Designing a minibinder against a DUF7336 domain-containing protein from Eubacteriales

The residue that caught the eye at this site was a tyrosine on one of the target's strands, with a phenylalanine just before it and another two places after. A greasy, aromatic patch like that gives a binder something to hold, though the tyrosine's hydroxyl still wants polar company or water. The target was a DUF7336 domain-containing protein from Eubacteriales. Everything described here, shapes and binding effects alike, was calculated rather than measured at the bench, and whether any of these designs truly binds is unknown.

Target sequence: MKVYVITSGEYSDYCIRTVALSREKAELICAMLNSEKRYYCDVATIEEYDTDELQCDANEDVGLCYEAAFNYKTLKNIYFDEPFYSFARNEIKREISGHGYEILIAATFPKDMPQEKARKIMKDRVSKWKAEQEGL

Starting binder, 65 residues: MISISDFSPEDQELLQEILQELLQSMNEFIKKKGLKSKEGQKFGILIVLLVFKQEVEKIKAAKSQ

Co-folded model of the target and the binder:
Amino acid sequence: MKVYVITSGEYSDYCIRTVALSREKAELICAMLNSEKRYYCDVATIEEYDTDELQCDANEDVGLCYEAAFNYKTLKNIYFDEPFYSFARNEIKREISGHGYEILIAATFPKDMPQEKARKIMKDRVSKWKAEQEGL
Amino acid sequence: MISISDFSPEDQELLQEILQELLQSMNEFIKKKGLKSKEGQKFGILIVLLVFKQEVEKIKAAKSQ
């Protein structure tokens, strides 16, 4: 299926403006955005993709990635970031940040998994990882 | 092989909404994580398109039976 992503800017200014499922609609939106020329540095353009031509066939490996930090000594959760779509990740490391030592974890779960279940699994992984680091 | 014209007008609007929501989430992620490289931004779009492809196949399968 062809997909048309309307974008503007480059690098740190890159912004996805909208999307269309036909070139005709994408061209109308793009022309409308560019006719509003108060902001000449942000020209809208069309990026065409075809979902049938995707090189990566890892649909089952794409899920929701959670990133979190835990206090190394107490294992208290410091934060959970909002989840995002990603390929499979399973990364745990110790980091020194601010006023304390942190355990950083990033893990990808099935997109239909309840968030509370994903967060519990991550908490259990962190606890197990710490025990392994300490030889227990 | 799959065209948007293969879907009803209602399903076309649903697919548009799904894709727009996914890309909006990716746009927020790019901004939040400070992804500045074209490769990183393009990779993010490709991940969204893979998820979208799954939704297209679900709707197609539901209509086939």

That tyrosine is the target's Tyr85, flanked by Phe84 and Phe87. The starting binder was modelled as two helices laid across the site. Leu19 and Leu23 on its first helix met the target's Val19, while the second helix offered Ile45, Leu49, Leu50 and Phe52 to a largely nonpolar surface. Polar residues worked around the rim: binder Lys33, for example, paired with the target's Glu67. Each round tested one or two substitutions on the running best.

The first round put proline in place of Gln20 and serine in place of Glu55. Gln20, on the first helix, rested against the target's Val19; Glu55, on the second, only grazed Lys111. The modelled binder carrying both substitutions was predicted to underperform the running best, so the start was kept. No trustworthy pose emerged, leaving no new contacts to read. Proline tends to disrupt a helix, which may have contributed, but the pair was never separated.

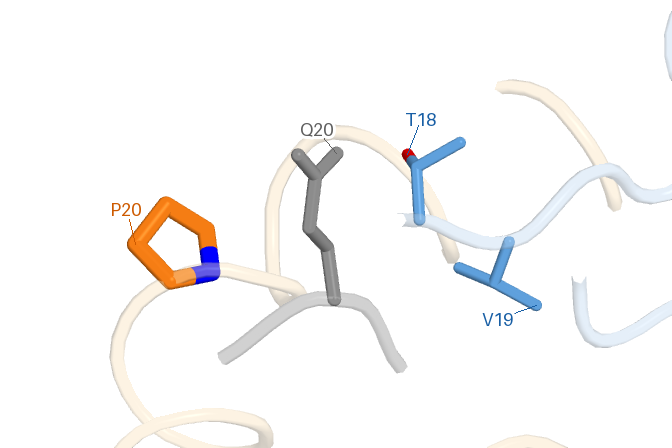
Proline in place of Gln20, near the target's Thr18 and Val19, with the old side chain gray, the new one orange and the target's residues blue. Here and below, any dashes link polar atoms that lie close in one sampled model; the text follows the consensus of the predictions, so the two can differ.

The second round put phenylalanine in place of Val51, a second-helix residue that lay against the target's Tyr85. The predicted binding outlook was positive, and this became the running best. Phe51 kept Tyr85 and added the target's Val62 and Lys111. The likely reason is size: a larger, aromatic side chain could cover more of this patch. The gain came even though Asn27 of the binder lost its hydrogen bond to the backbone of the target's Ile16.

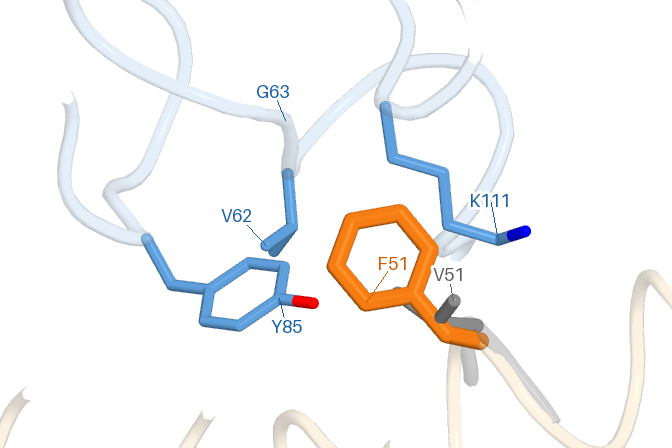
Phenylalanine in place of Val51, with the target's Val62, Gly63, Tyr85 and Lys111.

Round three paired serine in place of the binder's Met1 with leucine in place of Ile45. Met1 had only brushed the target's Asp50 and Asp52, while Ile45 sat against Val5, Ile16 and Tyr49. Seemingly, the double variant's predicted affinity was higher than that of the running best, and both substitutions were carried forward. Ser1 now made a hydrogen bond to Asp52, and Leu45 kept all three of its neighbors. A small polar residue plausibly suits an acidic neighbor better than methionine does, but the two contributions could not be told apart.

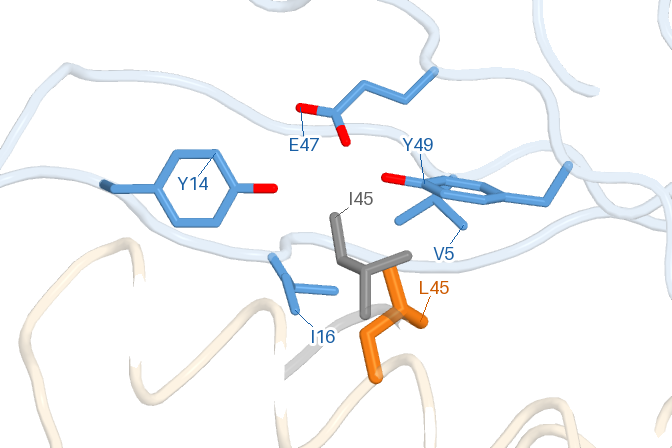
Leucine in place of Ile45, with the target's Val5, Tyr14, Ile16, Glu47 and Tyr49.

Round four put isoleucine in place of Leu15 and proline in place of Phe52. Leu15 barely reached the target's Met1 and Leu21; Phe52, on the second helix, was packed against Met1, Val3 and Leu21. The variant probably bound far less strongly, by prediction, and was dropped. Ile15 settled on Leu21, but Pro52 held nothing steadily and the whole pose shifted. Losing a large aromatic side chain from a nonpolar pocket is a plausible cause, though the substitutions came together.

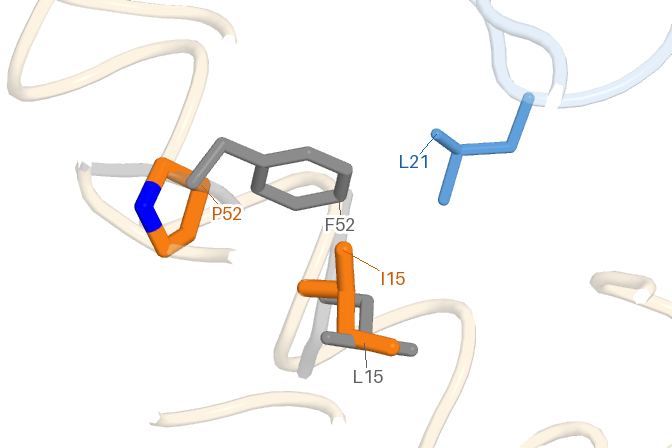
Proline in place of Phe52 and isoleucine in place of Leu15, with the target's Leu21.

Round five put leucine in place of Asn27, which by then had no steady partner on the target. The modelled binder carrying Leu27 was predicted to match the running best, which stayed unchanged. Leu27 just grazed the target's Ile16. So slight a contact probably had little to offer.

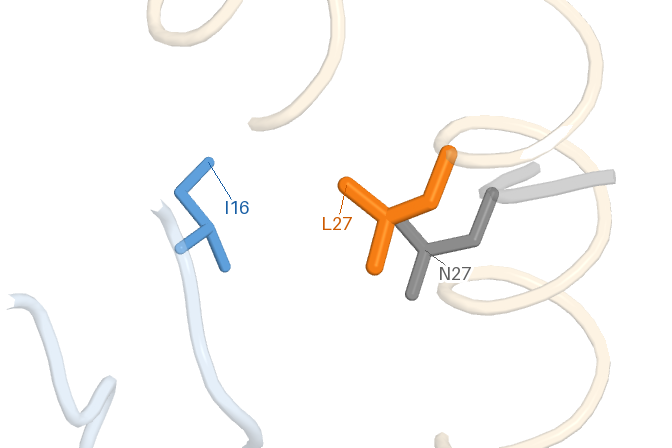
Leucine in place of Asn27, with the target's Ile16.

Round six put glycine in place of Ile4 and tryptophan in place of Leu46. Ile4, in the loop before the first helix, lay on the target's Met1 and Leu21; Leu46 only skimmed Leu54. The predicted binding outlook was negative, and the running best stood. Trp46 found the target's Phe87, but Gly4, with no side chain, held nothing. That lost nonpolar contact may have mattered, although this round alone could not assign the blame.

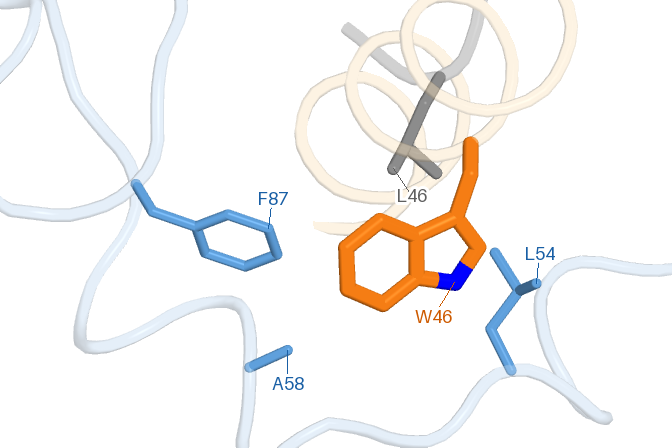
Tryptophan in place of Leu46, with the target's Leu54, Ala58 and Phe87.

Round seven put tyrosine in place of Phe29, a first-helix residue lying against the target's Phe84. Seemingly, the variant's predicted affinity was the same as that of the running best, and nothing was carried forward. Tyr29 still lay on Phe84. Both side chains are aromatic and similar in size, so the added hydroxyl apparently made little difference.

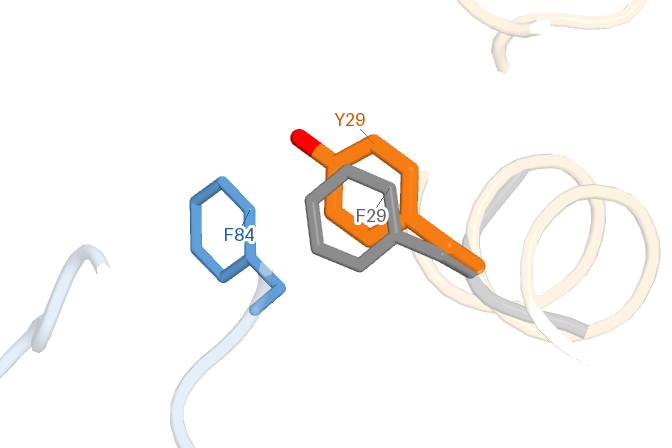
Tyrosine in place of Phe29, with the target's Phe84.

Round eight put arginine in place of Leu14, a first-helix residue with no steady hold on the target. The variant probably bound about as strongly, by prediction, and the running best was retained. Arg14 found no partner either. Binder Lys33 drew away from the target's Phe84, with no visible cost.

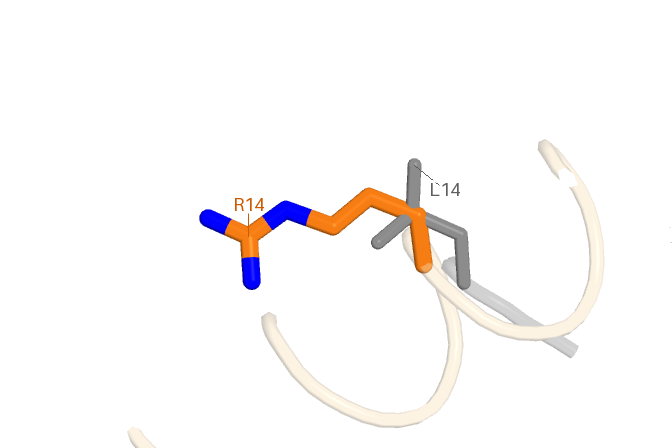
Arginine in place of Leu14, with no target residue close enough to be drawn.

Round nine put valine in place of Ile2 and arginine in place of Phe52. Ile2 lightly touched the target's Met1, Lys2 and Asp52, while Phe52 still filled its place against Met1, Val3 and Leu21. The modelled binder carrying both was predicted to fall far short of the running best, and it was set aside. The model gave no dependable pose. A positive charge among those nonpolar neighbors would be expected to fit poorly, but Val2 was changed at the same time.

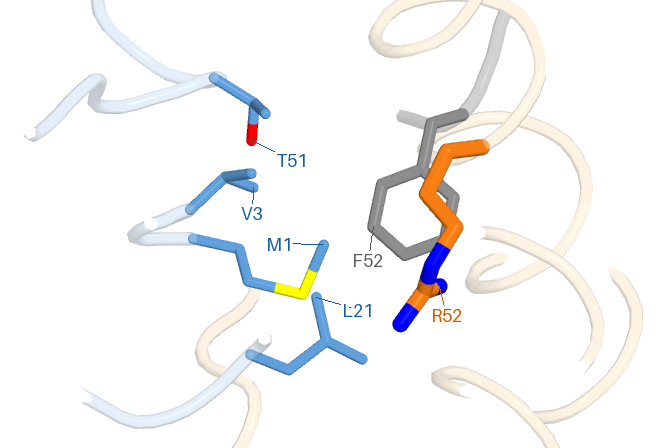
Arginine in place of Phe52, with the target's Met1, Val3, Leu21 and Thr51.

Round ten put glutamate in place of Ser5, a loop residue with no steady contact. The predicted binding outlook was neutral, so Ser5 stayed. Glu5 met nothing on the target, which fits the lack of effect.

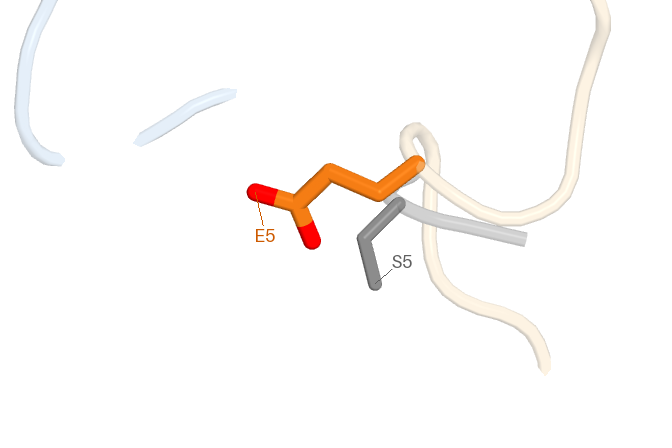
Glutamate in place of Ser5, with no target residue close enough to be drawn.

Round eleven returned to Leu46, still just skimming the target's Leu54, and put isoleucine there. Seemingly, the variant's predicted affinity was the same as that of the running best, and Leu46 was kept. Ile46 now rested on Phe87, as did its neighbor Ile47. The extra contact brought no predicted gain, and the contacts do not say why.

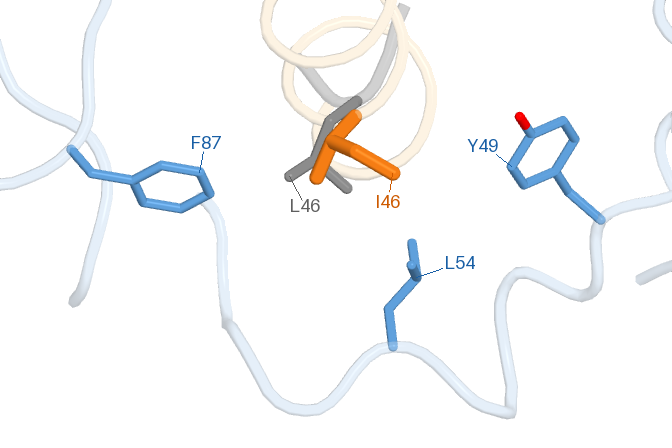
Isoleucine in place of Leu46, with the target's Tyr49, Leu54 and Phe87.

Round twelve put glutamine in place of Phe43, near the start of the second helix, where the phenylalanine lay against the target's Phe87. The variant probably bound more strongly, by prediction, and became the running best. Gln43 hardly met Phe87, while binder Ile47 moved onto it. Contacts alone do not explain the gain; perhaps a polar side chain simply suits this position better.

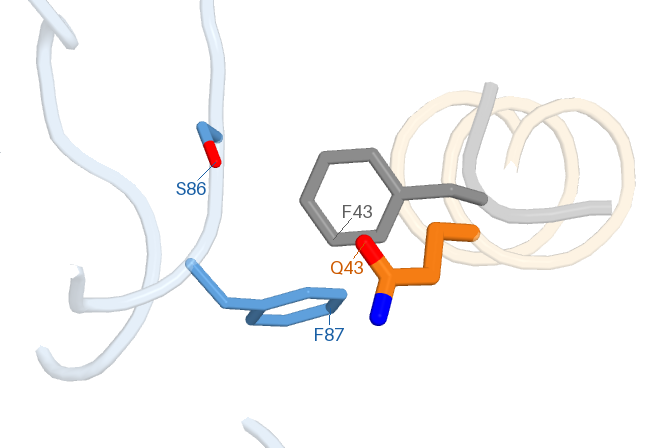
Glutamine in place of Phe43, with the target's Ser86 and Phe87.

Round thirteen put lysine in place of Leu23 and phenylalanine in place of Val56. Leu23 nestled against the target's Ile16, Thr18 and Val19; Val56 lay on Met1. The modelled binder carrying both was predicted to underperform the running best, and neither was kept. Lys23 retained Ile16 and Val19 but lost Thr18, and Phe56 stayed on Met1. A charge in so nonpolar a spot is a reasonable suspect, though not an isolated one.

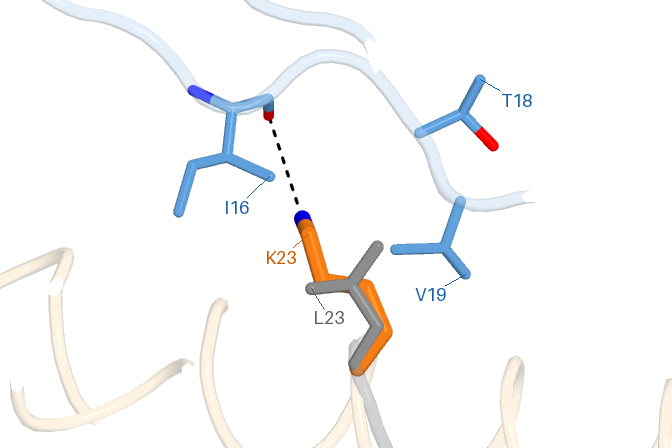
Lysine in place of Leu23, with the target's Ile16, Thr18 and Val19.

Round fourteen put alanine in place of Leu50, a second-helix residue in contact with the target's Leu54, Cys56, Ala58 and Phe87. The predicted binding outlook was negative, and Leu50 remained. Ala50 reached only Ala58. The smaller side chain probably gave up too much nonpolar contact, even though binder Leu49 picked up Leu54.

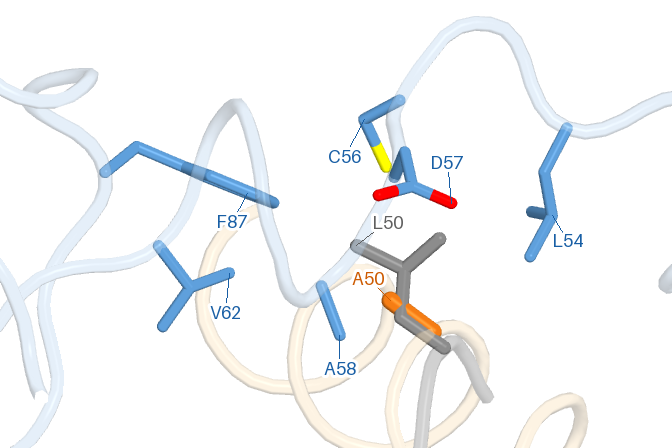
Alanine in place of Leu50, with the target's Leu54, Cys56, Asp57, Ala58, Val62 and Phe87.

Round fifteen put histidine in place of Ser1 and threonine in place of Gln20. Ser1 now only brushed the target's Asp50 and Asp52, while Gln20 made hydrogen bonds to Thr18 and to the backbone of Val19. Seemingly, the double variant's predicted affinity was the same as that of the running best, which was left alone. His1 settled on Asp52, and Thr20 barely met Val19. A gain at one end may have offset a loss at the other, but the pair cannot show it.

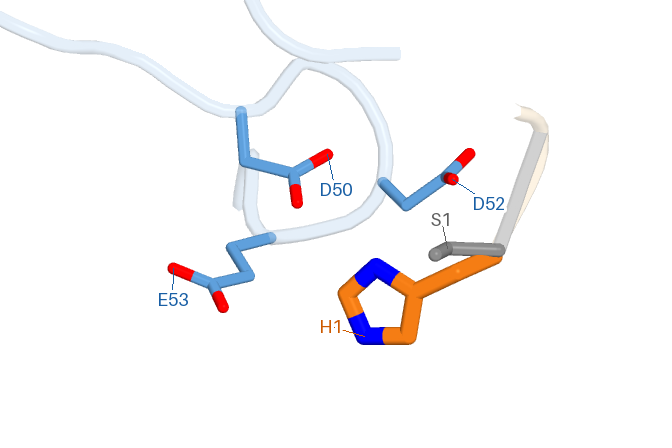
Histidine in place of Ser1, with the target's Asp50, Asp52 and Glu53.

Round sixteen put tyrosine in place of Leu45 and arginine in place of Lys53. Leu45 lay on the target's Val5, Ile16 and Tyr49; Lys53 packed against Thr51 and hydrogen-bonded to its backbone. The variant probably bound far less strongly, by prediction, and was discarded. Yet Tyr45 kept its neighbors and added hydrogen bonds to Glu47 and Tyr49, while Arg53 bonded to the backbones of Thr51, Leu54 and Cys56. The contacts do not explain the drop; extra bulk may have carried a cost they do not show.

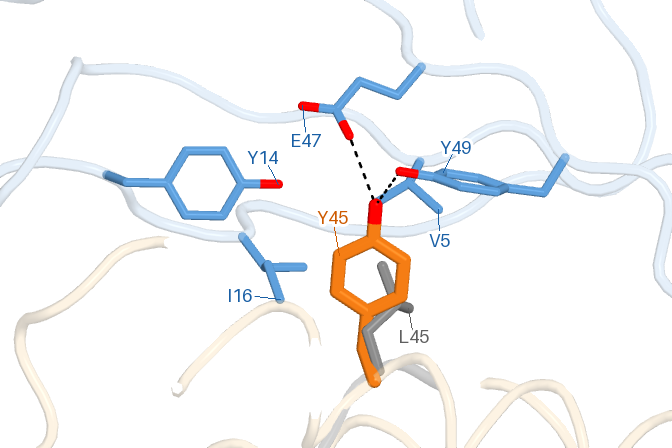
Tyrosine in place of Leu45, with the target's Val5, Tyr14, Ile16, Glu47 and Tyr49.

Round seventeen put phenylalanine in place of Leu49, which lay between the target's Val3 and Tyr49. The modelled binder carrying Phe49 was predicted to underperform the running best, so Leu49 stayed. Phe49 touched more, adding Val5 and Thr51, but binder Lys53 lost its hydrogen bond to the backbone of Thr51. The larger ring may have crowded its surroundings.

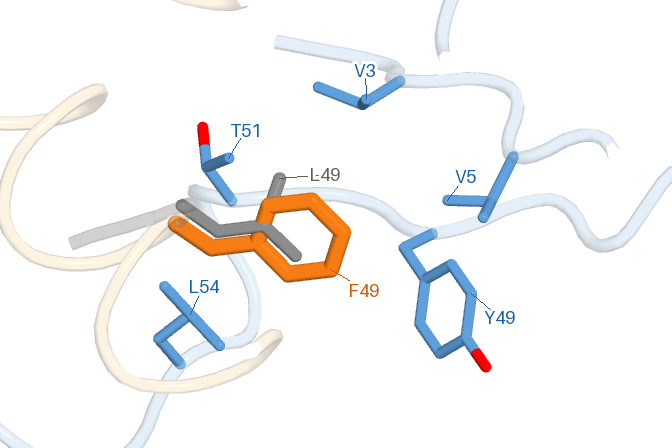
Phenylalanine in place of Leu49, with the target's Val3, Val5, Tyr49, Thr51 and Leu54.

Round eighteen put isoleucine in place of Phe51, which was resting on the target's Ala58, Val62 and Tyr85. The predicted binding outlook was negative, and Phe51 was retained. Ile51 held Val62 and Tyr85 but let go of Ala58, and binder Lys33 lost its salt bridge with Asp81. As with the original valine, a smaller, non-aromatic side chain probably covered this patch less well.

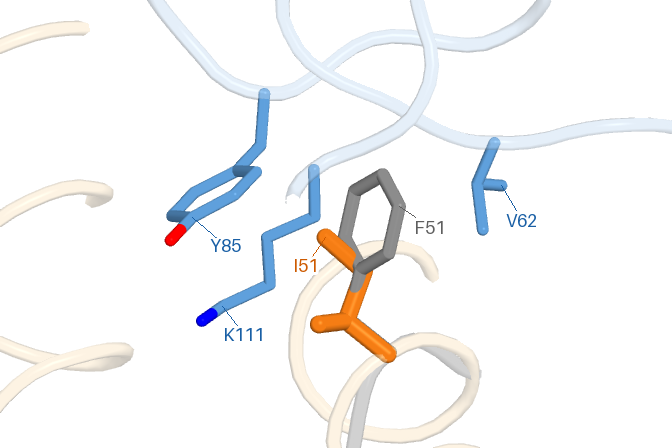
Isoleucine in place of Phe51, with the target's Val62, Tyr85 and Lys111.

The overall best was therefore the round-twelve design, carrying Ser1, Gln43, Leu45 and Phe51. It was predicted to bind far better than the start.

Final binder: SISISDFSPEDQELLQEILQELLQSMNEFIKKKGLKSKEGQKQGLLIVLLFFKQEVEKIKAAKSQ

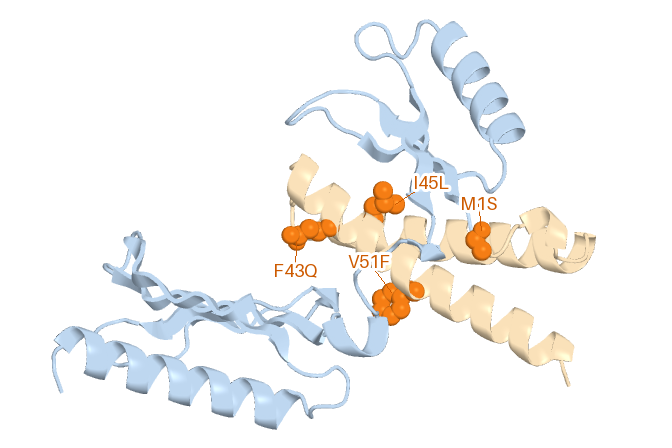
The whole final complex, with the target pale blue, the binder pale orange and the side chains that differ from the start shown as orange spheres.

What, then, did this target seem to want? The predictions favor a nonpolar second helix whose side chains are matched in size to their places. Position 51 favored phenylalanine over both valine and isoleucine, against the target's Val62 and Tyr85. Position 50 favored leucine over alanine, and position 49 favored leucine over phenylalanine, so neither trimming nor enlarging was safe everywhere. Leucine served well at 45, while tyrosine there appeared only in a poor pairing.

Phe52 looks worth keeping against Met1, Val3 and Leu21: proline and arginine each featured in a sharp predicted loss, though always beside a second substitution. On the first helix, Leu23 looks like a place for a nonpolar residue, with the same caution about lysine. Around the rim, polar and charged side chains have work to do, as with Lys33 beside Glu67 and Asp81, Gln41 at the backbone of Tyr14, and Lys53 at the backbone of Thr51. Glutamine was favored over phenylalanine at 43, a reminder that more greasy contact is not always better.

Positions 5, 14, 27 and 29 tolerated the single changes tried, as did 46 with isoleucine, so they offer freedom rather than obvious gains. The predictions advise against putting charge or proline into the nonpolar core, and against counting contacts as if each one were a benefit.